Substitutions in a nanobody against a Pseudomonas MORN repeat variant

A methionine lay on a strand of the target, a MORN repeat variant from Pseudomonas. With a nearby isoleucine and leucine, it formed a nonpolar patch among mostly charged residues.

Target sequence: MSTQRFAKSQMDTFYPQAPAELQTECIVEMSPQQLIVKYMNDGELVEYIGEMEGEGHYLIRGKGFEASGTLHLADGRRLEGSWKEGQQYGMWRIFLETED

Starting nanobody: QVQLVESGGGLVQTGGSLRLSCAASGRTEDILLIGWFRQAPGKEREFVSSILFDDGDTFYANSVKGRFTISRDNAKNTVYLQMNSLKAEDTAVYYCAALDKSRYGYAYSRGYLYWGQGTQVTVSS

All structures were computed, and effects on binding were predicted from them rather than measured. Numbering runs sequentially along each chain, without an antibody scheme, and every substitution was made in the binder.

The first variant carried F59->Q in CDR2, and the result was far poorer predicted binding than the start. The phenylalanine had rested against target I27, K38, Y39, M40 and L45, whereas the variant could not be placed reliably. A flexible, polar amide was probably a poor replacement for a flat ring on this largely nonpolar surface.

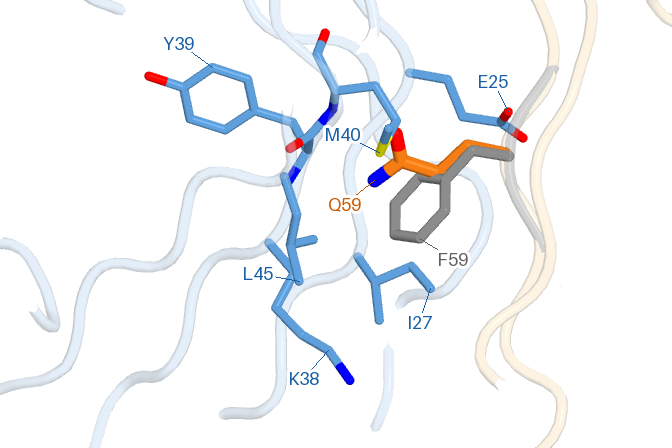
F59->Q overlaid on the earlier pose, with the old side chain gray, the new one orange and target residues, including I27, Y39 and M40, blue. Throughout, dashed lines are the polar contacts of just the one model drawn; only those that persist from model to model count as bonds in the text.

The combination of L32->S in CDR1, S50->R in CDR2 and Y104->D in CDR3 was, in short, predicted to be much worse. Binder L32 and S50 had only grazed the target, but Y104 had lain against target L45 and K63 and hydrogen-bonded to E47. No convincing complex emerged. Aspartate may have been repelled by that glutamate, although the substitutions were not tested separately.

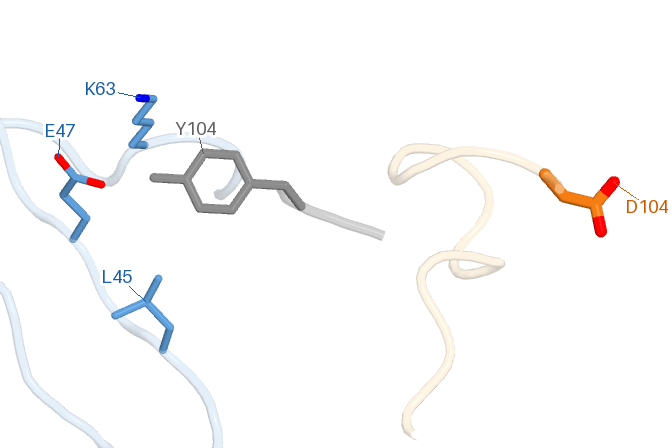
Y104->D overlaid on the earlier pose, beside target L45, E47 and K63.

For D55->Y in CDR2, the computed verdict was an improved binder. The aspartate had formed a salt bridge with target K38, while the tyrosine leaned on target R5, plausibly because aromatic rings pair well with the flat end of arginine. Binder K65 also gained a salt bridge to target E25. Binder D57 and F59 lost contact with target K38, but D57 escaped the like charge of target E29. This became the best design so far.

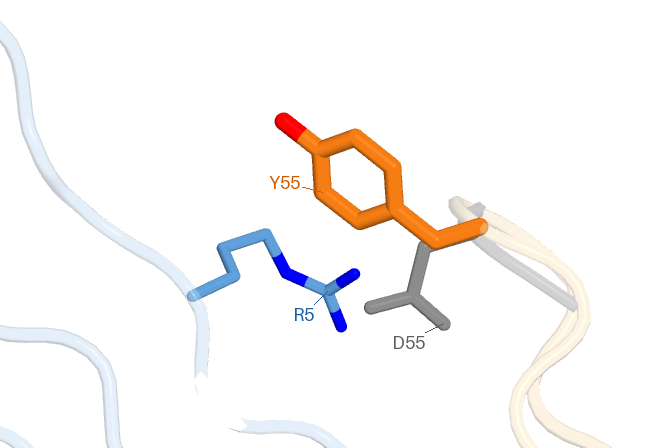
D55->Y beside target R5, with the old binder laid onto the new pose.

When L52->F was put into CDR2 of that design, predicted affinity fell. Leucine had only brushed target I27 and L45, and phenylalanine pressed against both. However, binder L33 lost target L45 and binder Y55 lost target R5, suggesting that the larger ring made room for itself at its neighbours' expense.

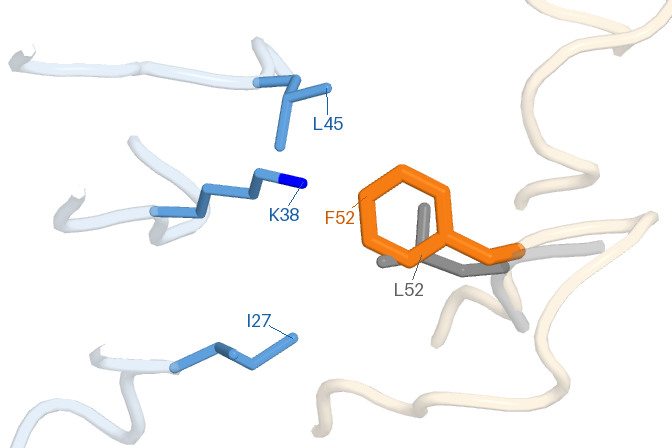
L52->F with target I27, K38 and L45.

For the variant combining Y55->D with the CDR3 substitutions Y104->W and Y112->F, modelled affinity dropped relative to the best design so far. Binder D55 formed a salt bridge with target R5 but sat near the like-charged E29. Binder W104 kept its packing on target L45 without the hydrogen bond to E47, and F112 touched target M40 instead of bonding to the G43 backbone. The missing tyrosine hydroxyls may have mattered, but no single substitution could be blamed.

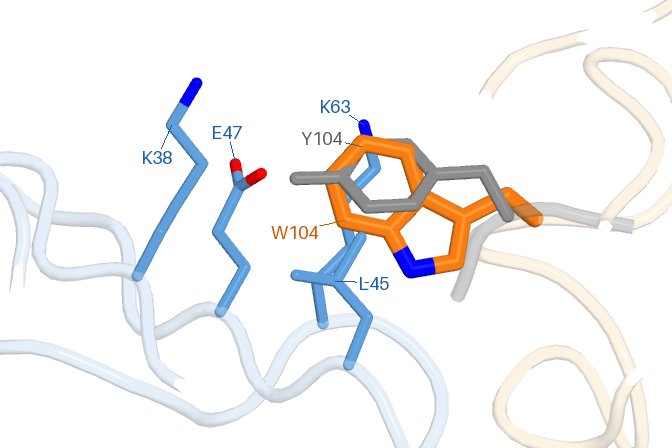
Y104->W with target K38, L45, E47 and K63.

Together, D57->T and F59->R in CDR2 and Y108->W in CDR3 rendered the binder far less sticky in the prediction. The original residues had supplied, respectively, a salt bridge to target R5, cover for target I27, Y39 and M40, and contact with target E44. The variant found no dependable pose, perhaps partly because arginine brought a charge onto the nonpolar patch.

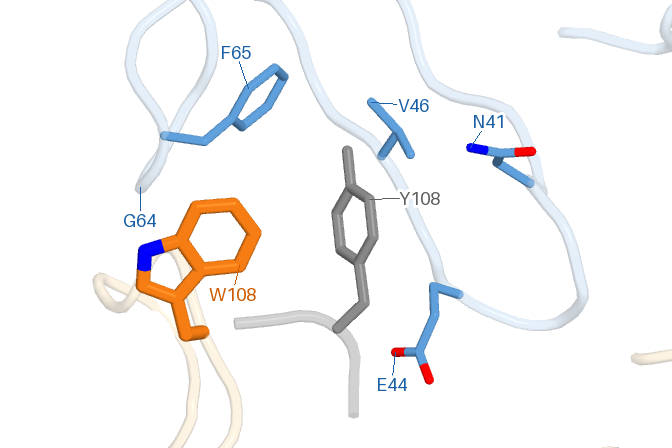
Y108->W overlaid on the earlier pose, near target E44, V46 and F65.

With Y108->W alone, predicted binding was essentially unaffected. Tyrosine had touched target E44, whereas tryptophan made no lasting contact. That packing therefore seemed dispensable, which pointed to the CDR2 substitutions as the likelier cause of the preceding loss. The tryptophan was not kept.

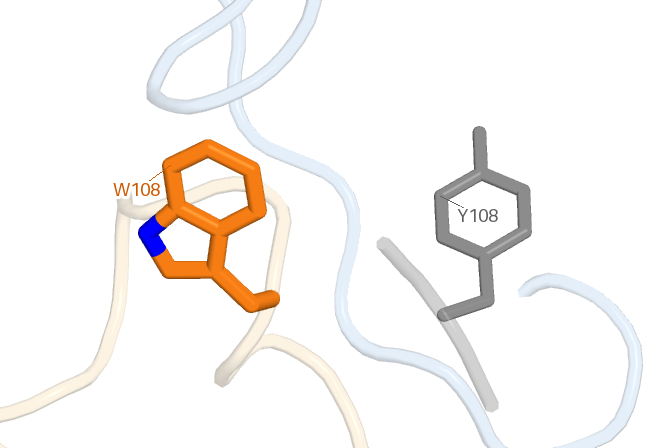
Y108->W with the old binder laid onto the new pose and no target residue close enough to draw.

The prediction for R103->I, Y108->G and Y112->N, all in CDR3, was, in a word, better. Position 103 had no stable contact before or after, G108 gave up target E44 and merely skimmed G64, and N112 lost the hydrogen bond to target G43. Binder L52 did settle against target L45, but the contacts did not readily explain the gain. All three substitutions were carried forward alongside Y55.

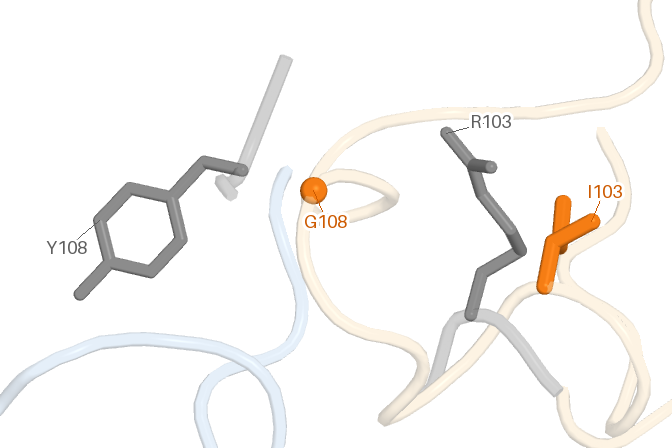
Y108->G and R103->I with the old binder laid onto the new pose and no target residue within drawing range.

A variant with L33->M in CDR1 and S50->Q and D54->G in CDR2 was judged a severely impaired binder in the computation. Binder L33 had packed against target M40, S50 had lightly touched it, and D54 had paired with target K38. No trustworthy pose remained. Crowding around the methionine and loss of the salt bridge were both plausible causes.

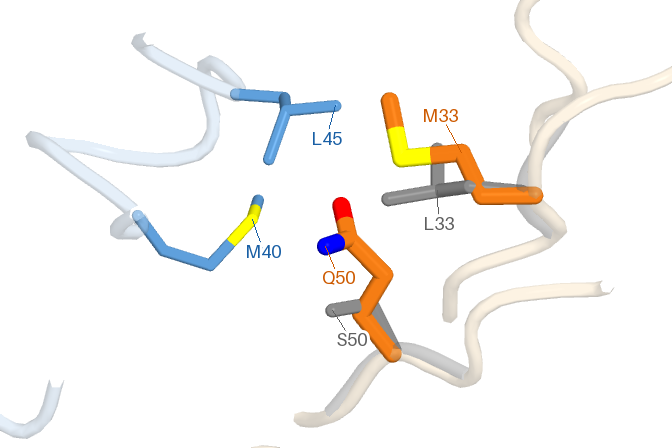
L33->M and S50->Q overlaid on the earlier pose, near target M40 and L45.

When D57->Y and F59->Y entered CDR2 together with A107->R in CDR3, expected affinity fell steeply. Binder A107 had scarcely reached target G64, whereas D57 had paired with target R5 and F59 had covered the nonpolar patch. The variant's placement was uncertain. Removing the charge pair or burying a new hydroxyl could each have been costly.

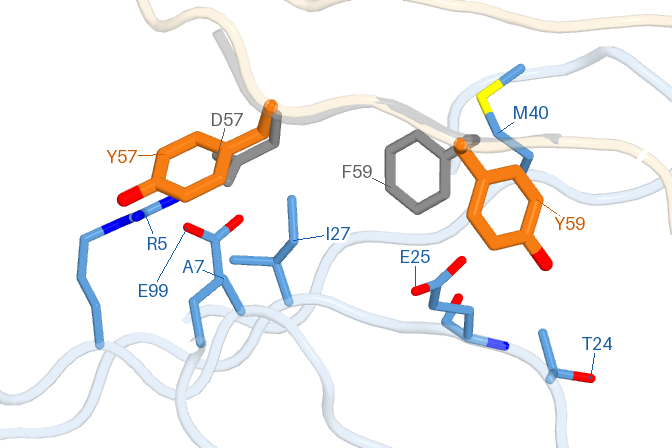
F59->Y and D57->Y overlaid on the earlier pose, near target R5, E25, I27 and M40.

For T28->V in CDR1, predicted affinity sank far below that of the best design so far. Threonine had made no persistent contact with the target, yet exchanging its hydroxyl for a methyl left no credible complex. The contacts offered no explanation.

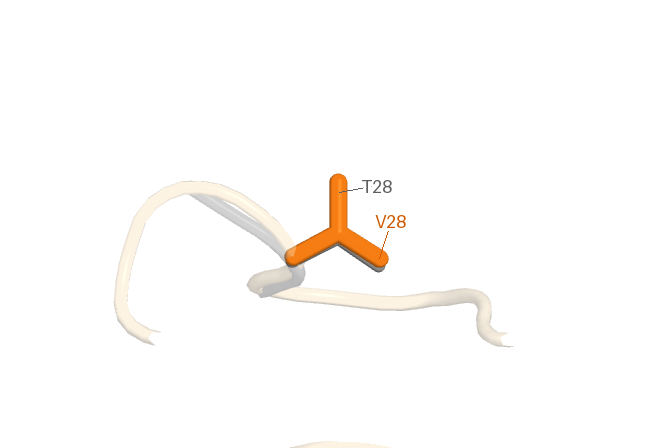
T28->V overlaid on the earlier pose, with no target residue near enough to draw.

Tried again with the altered CDR3, L52->F made the modelled binding much weaker. Leucine now rested on target L45, and the phenylalanine variant had no well-defined pose. Both results at this position suggested limited room for a rigid ring.

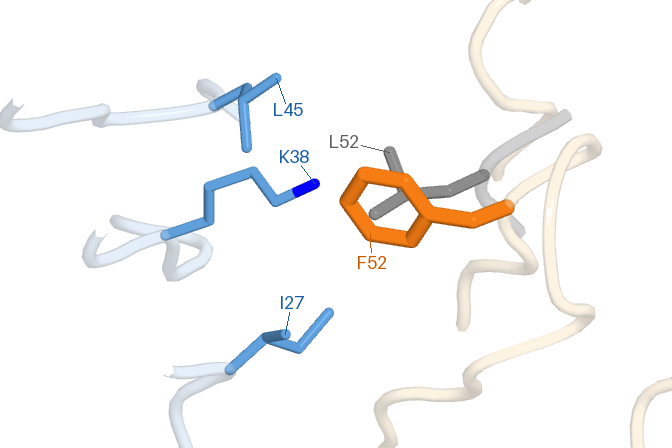
L52->F beside target I27, K38 and L45.

The outcome of F59->L was far poorer predicted binding. The ring had spanned target I27, Y39 and M40, and with leucine the binder could not be positioned with confidence. Because leucine is also nonpolar, hydrophobicity alone appeared insufficient here.

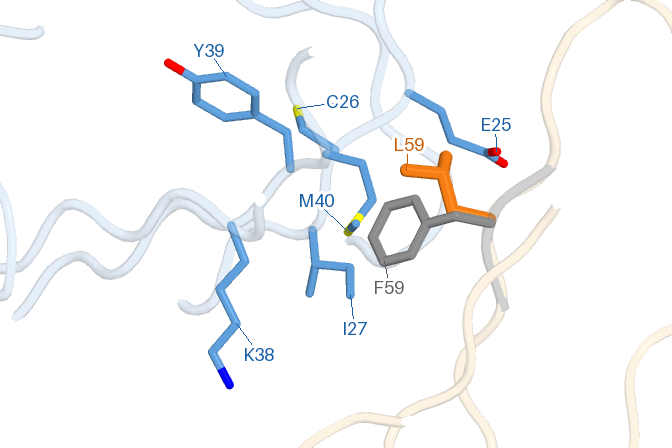
F59->L overlaid on the earlier pose, near target I27, Y39 and M40.

D57->E was, simply put, predicted to be far worse. Aspartate had bridged to target R5 while touching I27 and lying near E99, and the variant yielded no reliable arrangement. Glutamate keeps the charge but adds a methylene, so the site probably required a particular reach as well as an acid.

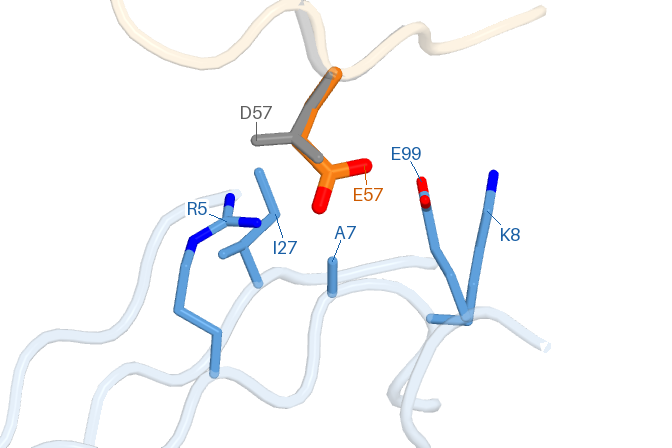
D57->E overlaid on the earlier pose, near target R5, I27 and E99.

For F59->M, the computed verdict was a greatly weakened binder. No secure pose replaced the ring's packing on target I27, Y39 and M40. Methionine is nonpolar but flexible, which strengthened the inference that this surface favored the shape of phenylalanine.

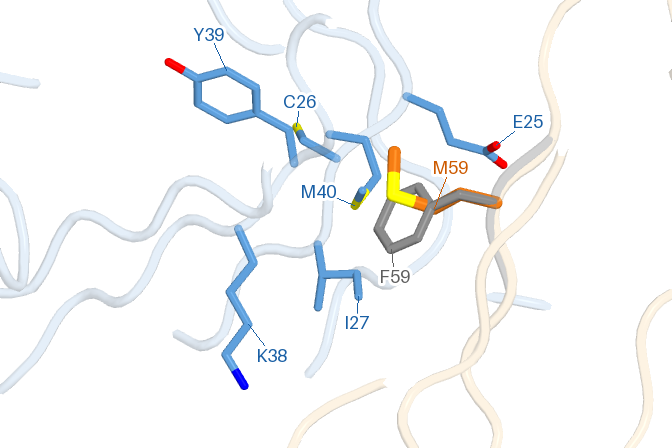
F59->M overlaid on the earlier pose, beside target I27, Y39 and M40.

When L33->V was introduced into CDR1, predicted affinity dropped sharply. Leucine had reached target M40, and the valine variant lacked a convincing binding mode. The shorter, beta-branched side chain may have been unable to fill the same space.

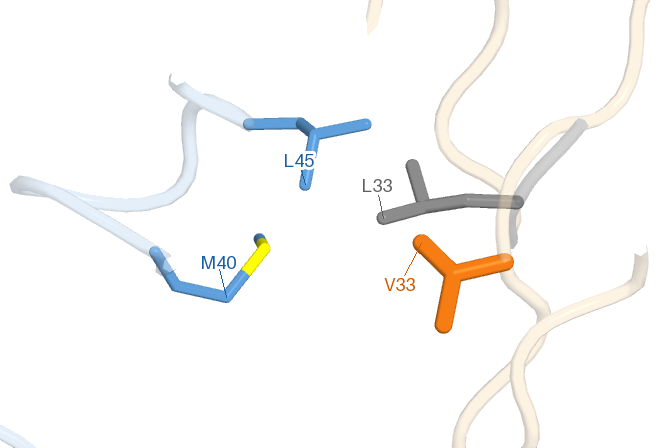
L33->V with target M40 and L45.

For N112->Y in CDR3, modelled affinity rose above that of the best design so far. Asparagine had made no steady contact, while the restored tyrosine lay against target G43 and hydrogen-bonded to its backbone, which glycine leaves accessible. Binder Y104 shifted its hydrogen bond from target E47 to the L45 backbone, and binder R110 gained contact with target G64. The reversion was kept, and it implied that the earlier CDR3 gain had come from R103->I, Y108->G or both.

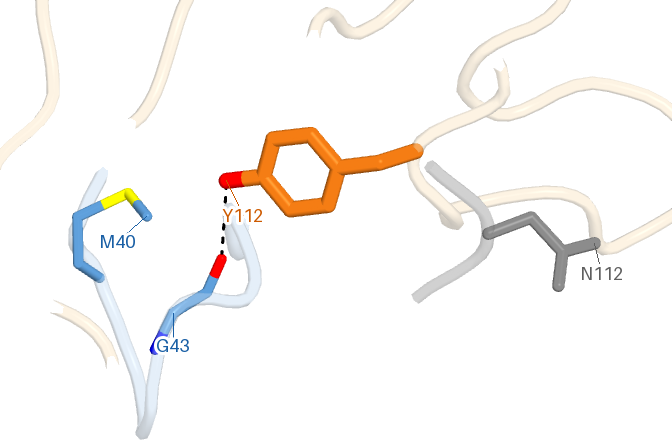
N112->Y with target M40 and G43.

That variant was the best overall, differing from the start by D55->Y, R103->I and Y108->G. It was predicted to bind far better than the starting nanobody, although confidence in its interface was only moderate.

Final sequence: QVQLVESGGGLVQTGGSLRLSCAASGRTEDILLIGWFRQAPGKEREFVSSILFDYGDTFYANSVKGRFTISRDNAKNTVYLQMNSLKAEDTAVYYCAALDKSIYGYAGSRGYLYWGQGTQVTVSS

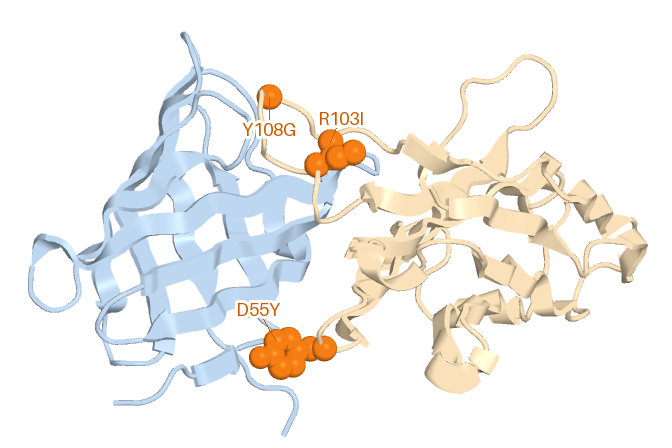
The final complex, with the target pale blue, the binder pale orange and side chains that differ from the start as orange spheres.

For this target, the predictions favored a closely fitted nonpolar centre: binder F59 over target I27, Y39 and M40, supported by framework F47 on target M40 and by leucines at binder positions 33 and 52. At the rim, they favored binder Y55 and the short acid D57 against target R5, in a design where binder D54, K65 and R110 also paired with target K38, E25 and E44, respectively. In CDR3, the preferred design had tyrosines at 104 and 112 bonding to the target backbone and needed no ring at 108. The predictions argued against replacing binder F59, lengthening D57, enlarging L52, shortening L33 or, for reasons the interface did not reveal, exchanging T28 for valine.